Interviewer: The target is the nonstructural protein from Microviridae sp., or possibly one domain of it: MRGEHSGKAWRTSKSAPSEIKAITKELMMEKPVVVLFDNVANTYKDPFYPPTKGVALREFQDAVNNPQNGQLFNHPSDFDLFVIGSWDEQTGKLTVFDVPEKLANCASLKMEKVTNEFS
The starting design is an antibody Fv, each chain numbered sequentially from its first residue: VH: EVQLQQSGPELEKPGASVKISCMASGYTFTDYMMNWVKQSNGKSLEWIGNISPKSGGTRYNQKFKDKATLTVDKSSSTAYMQLKSLTSEDSAVYYCARVGSEDDPLGVLAYWGQGTSVTVSS VL: DIVMTQSPATLSVTPGDRVSLSCRASQSVSKNLHWYQQKSHESPRLLIKYASESVIPSRFSGSGSGSDFTLSINSVEPEDVGVYYCQNTLDLPKTFGSGTKLEIK

Folding the sequences together gives this model.
């Protein structure tokens, strides 16, 4: 016996091309092209291609808080993360933005160290 | 279904402390940062801070650094916020909120608790 | 702190109207701007993330980048009554706008 009427997936029955295009875009798995910029050295590190902006930020949160990552751990404010384009896995098309989109300064990803004890 | 169930209303005197709980269900508690937000006068929203359930690492809004303490208990999938040295300015609704699965760990708040009212009376 | 300024403070509309709510940041937040709806006696609900990414298909859409952002409702319904907040997540502390109250005439 089925008691729930609301579906799990959101769907539009509209014939609007923009809604269809938006759904298709999510299924085509475009990835952000992310770079780390070193403000002291005035250089960009090699770009990488995370699944989402949020994953990039989570990975750098882990990196910033790892003592083995030297400069990033000790001087996180020297580093900015940017999205500079998108990578379409299905077509192989790389799109470069006219203006980089700032995601974060890495100091914002730093956490206070706490003990591992929990109640 | 992701659910965040907060503890009930608190009525306290000035100078007391209160500890608000936020019990998480429907997901792996240690995989996501937990955030806390204050809503004053039914309108004004302020980010208090967040905590990683995995490592216990915290970040605080400097305004709340001497007021709030964030902790977690992995075994019960519960986050806590303690408010100390209560004044009437601490009277507010307090929310716990979780970031989205693929979103910014810093505070894109996809899931919210129901809120806990704290009233500080004279 | 980045200050988020929302206007108007209150917007009184007729059902079926197309409306726009403004959010301005005191400095560029790039696309790190998110929109929430809070109905009376409810928790805030995320509507739009990263300026224009809809969380669910709906009558709500977002636009803007840098310091000027807009939330649009293409046909207001009575259930849309509530307060709408924008939020910056570029820098700490994460800051919210003061909100726009949407009400039906």
């Amino acid at each position: 016996m089925r008691g729930e009427h609301s579906g799990k997936a959101w769907r539009t029955s509209k014939s609007a091309p923009s809604e269809i295009k938006a759904i298709t875009k999510e299924l085509m798995m475009e990835k952000p092209v992310v770079v780390l910029f070193d403000n002291v050295a005035n250089t960009y590190k090699d770009p990488f291609y995370p699944p989402t902006k949020g994953v990039a930020l989570r990975e750098f949160q882990d990196a910033v808080n790892n003592p083995q990552n030297g400069q990033l751990f000790n001087h996180p404010s020297d580093f900015d993360l940017f999205v500079i384009g998108s990578w379409d896995e299905q077509t192989g098309k790389l799109t470069v933005f006219d203006v980089p989109e700032k995601l974060a300064n890495c100091a914002s990803l730093k956490m206070e160290k706490v003990t591992n004890e929990f109640s | 279904e992701v659910q965040l169930q907060q503890s009930g209303p608190e009525l306290e005197k000035p100078g007391a402390s209160v500890k608000i709980s936020c019990m998480a269900s429907g997901y792996t508690f240690t995989d996501y940062m937990m955030n806390w937000v204050k809503q004053s006068n039914g309108k004004s929203l302020e980010w208090i801070g967040n905590i990683s359930p995995k490592s216990g690492g915290t970040r605080y809004n400097q305004k709340f650094k001497d007021k709030a303490t964030l902790t977690v208990d992995k075994s019960s999938s519960t986050a806590y916020m303690q408010l100390k040295s209560l004044t009437s300015e601490d009277s507010a609704v307090y929310y716990c909120a979780r970031v989205g699965s693929e979103d910014d760990p810093l505070g894109v708040l996809a899931y919210w608790g129901q809120g806990t009212s704290v009233t500080v009376s004279s | 702190d980045i200050v988020m300024t929302q206007s108007p403070a209150t917007l009184s509309v007729t059902p079926g109207d197309r409306v726009s709510l403004s959010c301005r940041a005191s400095q560029s937040v790039s696309k790190n701007l998110h929109w929430y709806q809070q109905k009376s006696h409810e928790s805030p609900r995320l509507l739009i993330k990263y300026a224009s990414e809809s969380v669910i298909p709906s009558r709500f859409s977002g636009s803007g980048s840098g310091s000027d952002f807009t939330l649009s409702i293409n046909s207001v319904e009575p259930e849309d009554v509530g307060v709408y907040y924008c939020q910056n997540t570029l820098d700490l502390p994460k800051t919210f706008g003061s909100g726009t109250k949407l009400e039906i005439k």
Every structure and binding outcome discussed here is a computed estimate, and none has been measured in a laboratory. The first mutant carries light K31S, in the first light-chain loop. How does it fare?

Designer: The K31S substitution is predicted to weaken binding, so the starting design remains the running best. Light K31 packs against target E101 and forms a salt bridge with it. S31 still reaches E101 with a hydrogen bond, but it is short and uncharged. Losing the attraction between opposite charges is the likely cost.

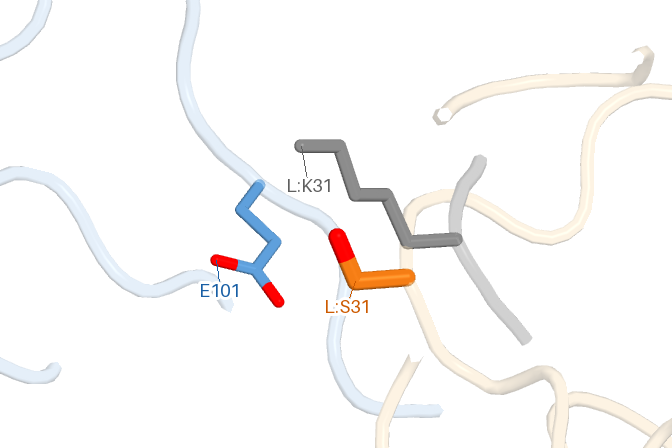
Light K31S beside target E101, with the old side chain in gray, the new one in orange and the target in blue. Dashes in these pictures mark polar contacts in a single prediction; the text goes by what most predictions agree on, which may be fewer bonds.

Interviewer: Next is heavy R59F, in the second heavy-chain loop.

Designer: That one is predicted to weaken binding greatly, and it is not kept. Heavy R59 hydrogen-bonds to target Q61 and to the backbone of L109, while packing on K110 and M111. The model cannot place F59 reliably, so its own contacts are unknown. Phenylalanine's side chain cannot form the hydrogen bonds that arginine's does, which probably matters here.

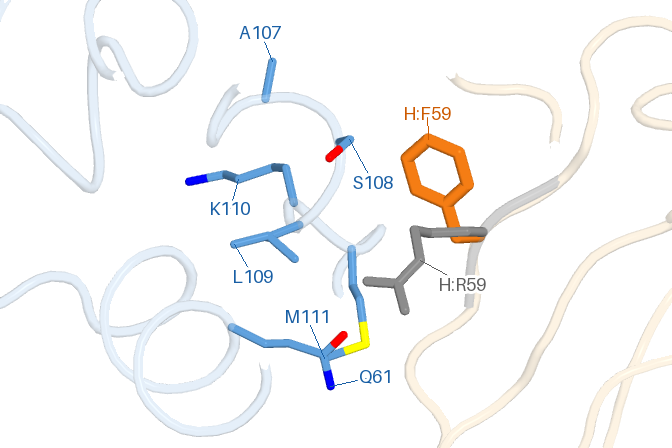
Heavy R59F laid onto the earlier design's pose, near target Q61, L109, K110 and M111.

Interviewer: What about light L90Y, in the third light-chain loop?

Designer: A large loss of binding is predicted, and the running best stands. Light L90 packs on target K102. With tyrosine there, the model gives no trustworthy placement, so the contacts cannot explain the result. Tyrosine is larger and more polar than leucine, and either property may be unwelcome.

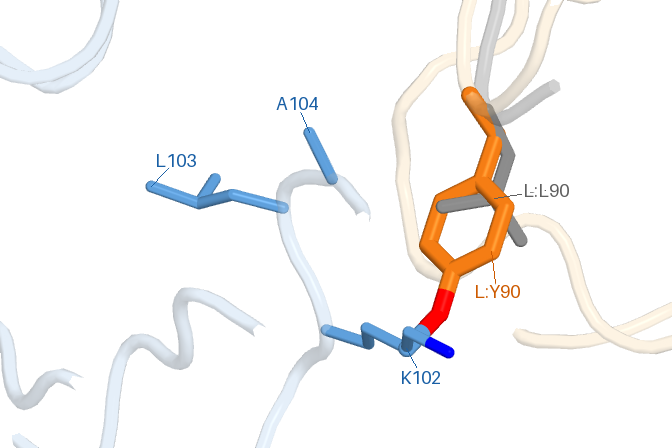
Light L90Y near target K102, L103 and A104.

Interviewer: Back to heavy position 59, this time with R59K.

Designer: This substitution, too, is predicted to weaken binding, though less severely than R59F, and it is dropped. K59 keeps the positive charge and the packing on target K110 and M111. It hydrogen-bonds to the backbone of A107 and K110, but no longer to Q61 or the backbone of L109. Charge alone therefore seems insufficient; arginine's larger hydrogen-bonding group may suit this site better.

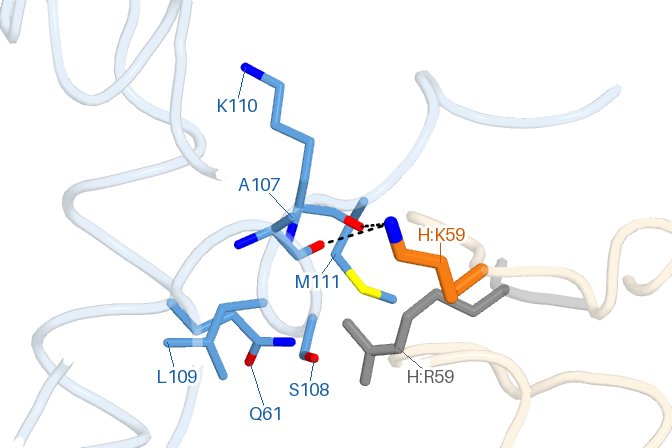
Heavy R59K near target Q61, A107, L109, K110 and M111.

Interviewer: The next mutant combines three substitutions: heavy E102W and P105F, both in the third heavy-chain loop, and light K31R.

Designer: Together they are predicted to weaken binding, and none is carried forward. Heavy E102 packs on target T52, whereas W102 packs on R58 instead. Heavy P105 packs on L57, R58 and Q61, but F105 holds no steady contact. Light R31 still packs on E101 without the salt bridge K31 makes. The lost contacts may contribute, but the combination cannot show which substitution is responsible.

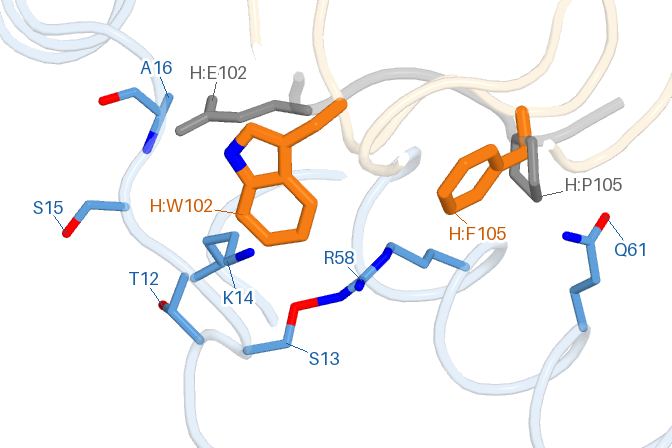
Heavy E102W and P105F, with target R58 and Q61 among the residues drawn.

Interviewer: Now light K31D, which reverses the charge at that position.

Designer: Binding is again predicted to weaken, so K31 stays. D31 finds a salt bridge with target K53, but it also sits close to E101, which carries the same negative charge. Repulsion there is a likely reason. Elsewhere, light S30 and N32 lose their hydrogen bonds to the backbone of K102, and heavy P105 no longer packs on Q61.

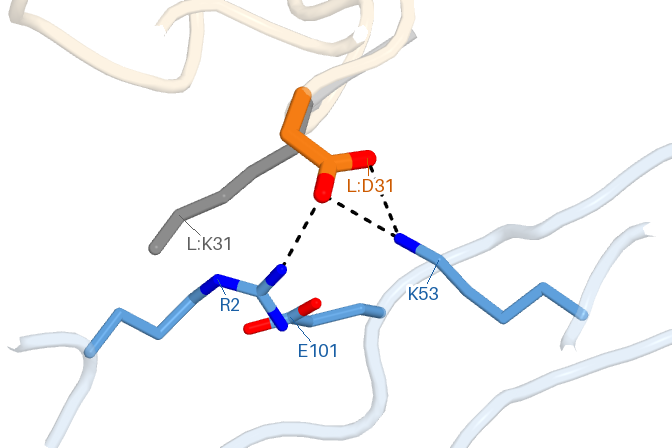
Light K31D near target K53 and E101.

Interviewer: Heavy M33Y comes next, in the first heavy-chain loop.

Designer: The mutant is predicted to bind far more weakly, and the running best is unchanged. Heavy M33 packs on target M111, one nonpolar side chain against another. Y33 has no dependable modelled position, so there are no new contacts to compare. Tyrosine's added bulk or polarity may fit poorly, but that remains a guess.

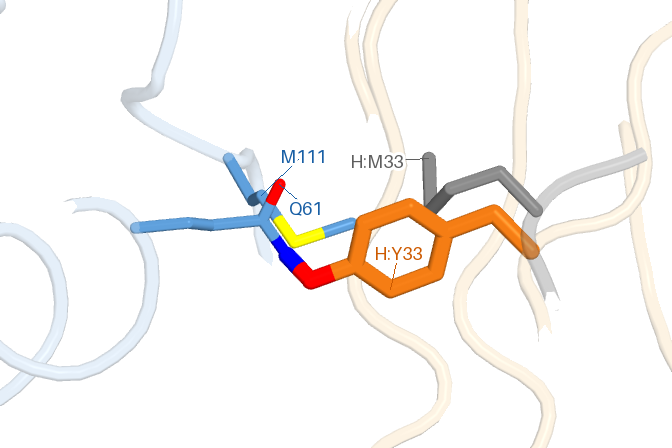
Heavy M33Y near target Q61 and M111.

Interviewer: Another triple mutant: heavy P105I, light K31S and light K94P, the last in the third light-chain loop.

Designer: Weaker binding is predicted for the set, which is not adopted. Heavy I105 keeps its packing on target L57 and Q61 but loses R58, although heavy E102 gains a salt bridge with R58. Light S31 again has only a hydrogen bond to E101. Light 94 has no steady target contact before or after. K31S alone is also predicted to weaken binding, so it may account for some of the loss; the effect of P105I cannot be separated.

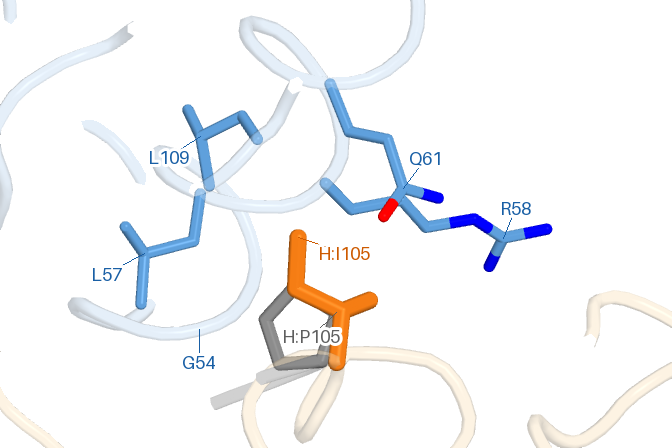
Heavy P105I near target L57, R58 and Q61.

Interviewer: And heavy G56P, in the second heavy-chain loop?

Designer: Predicted binding stays about the same, so G56 is retained. G56 has no steady target contact, while P56 packs on V114 and forms a backbone-to-backbone hydrogen bond with it. Heavy I51 also gains packing on V114, and heavy K19 and T71 on F118. The contacts do not explain why these additions bring no predicted benefit.

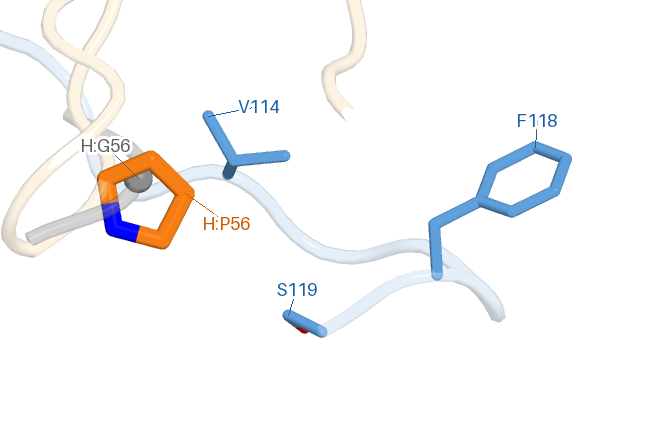
Heavy G56P near target V114, F118 and S119.

Interviewer: The following mutant has heavy S52D and K54G, both in the second heavy-chain loop, plus light K94V.

Designer: This combination is predicted to strengthen binding, and all three substitutions enter the running best. Heavy D52 packs on target M111, just as S52 does. Neither heavy 54 nor light 94 has a steady target contact before or after. The one recorded gain is light S30 packing on K102. That hardly explains the improvement, and no single substitution can take the credit.

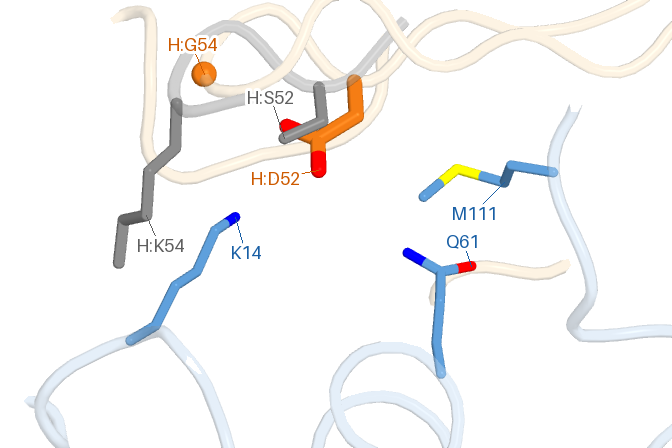
Heavy S52D and K54G, with target K14, Q61 and M111.

Interviewer: On that new background, consider heavy Y32W, R59N and E102S together.

Designer: Binding is predicted to weaken greatly, and all three are rejected. Heavy Y32 has no steady target contact. In this background, R59 hydrogen-bonds to Q61 and to the backbone of S108, L109 and K110, and packs on L109 and M111. E102 packs on T52 and shares a backbone-to-backbone hydrogen bond with V55. None of the replacements is placed with confidence. Asparagine is shorter and uncharged, so losing R59 may contribute, but the effects cannot be divided.

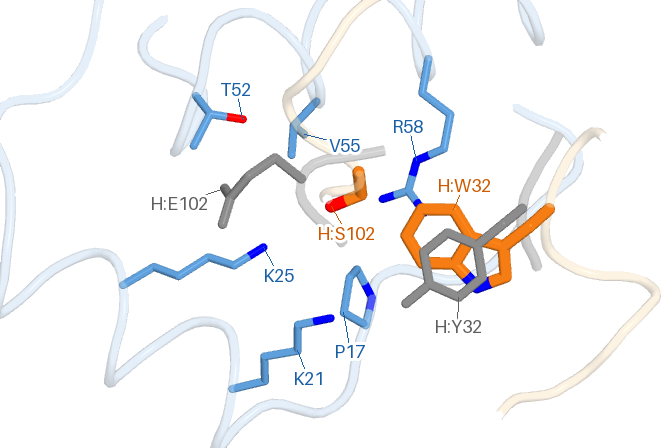
Heavy Y32W and E102S laid onto the earlier design's pose, with target T52, V55 and R58 among the residues drawn.

Interviewer: Next, heavy S101D, in the third heavy-chain loop.

Designer: It is predicted to strengthen binding, and D101 joins the running best. Neither S101 nor D101 holds a steady target contact, so any benefit is indirect. Elsewhere, heavy D52 gains a salt bridge with target R58, and heavy D104 packs on G54. Extra negative charge may suit this basic part of the target.

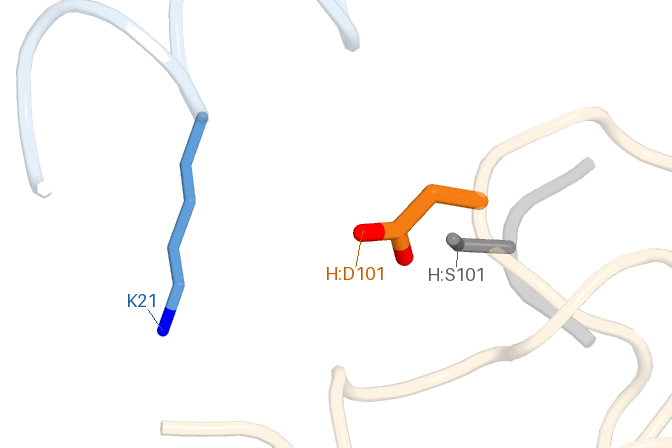
Heavy S101D near target K21.

Interviewer: Its neighbor now changes, with heavy E102D.

Designer: Here too binding is predicted to strengthen, and D102 is carried forward. E102 packs on target T52; D102 keeps that packing, adds G54 and hydrogen-bonds to T52. The charge is unchanged, so the shorter side chain may simply fit better. There are trade-offs: heavy D31 loses a backbone hydrogen bond to R58, light L90 no longer packs on K102, and light N32 switches its hydrogen bond from the backbone of K102 to that of L103.

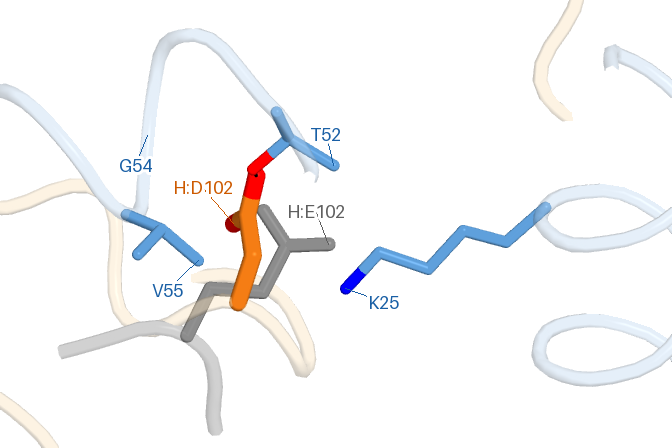
Heavy E102D near target T52, G54 and V55.

Interviewer: And light S30T, in the first light-chain loop?

Designer: Little change in binding is predicted, so S30 stays. Both side chains hydrogen-bond to the backbone of target K102 and pack on that residue. Light L90 regains its packing on K102, without a clear predicted benefit. Serine and threonine share a hydroxyl group, which fits the similar result.

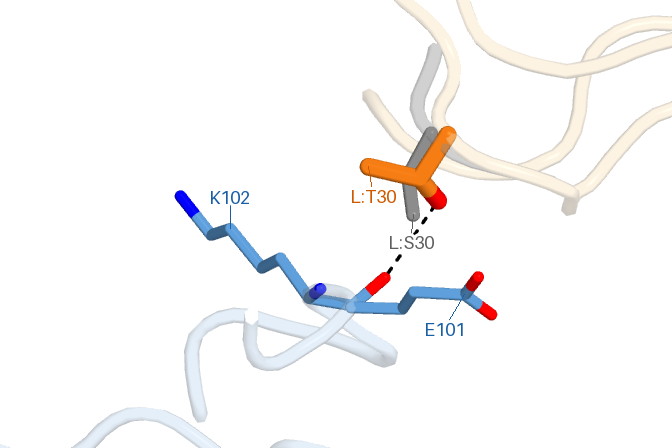
Light S30T near target E101 and K102.

Interviewer: Which design stands at the end?

Designer: The one carrying heavy S52D, K54G, S101D and E102D with light K94V. It is predicted to bind far more strongly than the starting design, and its modelled interface is confident. Its sequences are: VH: EVQLQQSGPELEKPGASVKISCMASGYTFTDYMMNWVKQSNGKSLEWIGNIDPGSGGTRYNQKFKDKATLTVDKSSSTAYMQLKSLTSEDSAVYYCARVGDDDDPLGVLAYWGQGTSVTVSS VL: DIVMTQSPATLSVTPGDRVSLSCRASQSVSKNLHWYQQKSHESPRLLIKYASESVIPSRFSGSGSGSDFTLSINSVEPEDVGVYYCQNTLDLPVTFGSGTKLEIK

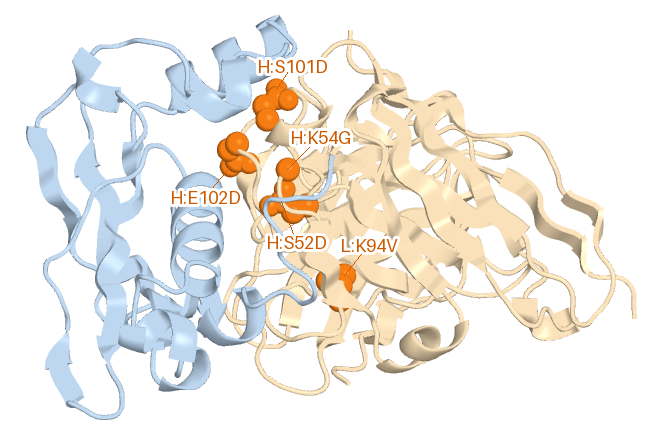
The whole final complex, with the target in pale blue, the binder in pale orange and the changed side chains as orange spheres.

Interviewer: So what does this target want from a binder?

Designer: The predictions favor arginine at heavy 59, where it hydrogen-bonds to Q61 and the nearby backbone. Phenylalanine and lysine each fare worse there alone, and asparagine does so within a triple mutant. At light 31 they favor lysine, paired with E101. Serine and aspartate are each predicted to be weaker, while arginine is tested only in a losing combination.

Heavy 33 and light 90 favor their original nonpolar side chains, methionine and leucine, over tyrosine. At light 30, a small hydroxyl side chain suits the K102 backbone, whether serine or threonine.

In the third heavy-chain loop, aspartate is favored at 101 and 102, near a surface that includes R58. In the final model, heavy D52 and D103 both form salt bridges with R58. The benefit of D52 itself remains uncertain, because it arrives with two other substitutions. Proline at heavy 105 packs on L57, R58 and Q61; phenylalanine and isoleucine appear only in weaker combinations, so keeping proline is the cautious choice.

What to avoid, on these predictions, is removing or reversing the charge opposite E101, replacing R59, or putting tyrosine at heavy 33 or light 90. Added contacts alone are no guarantee either: G56P gains several and is predicted to bind about the same.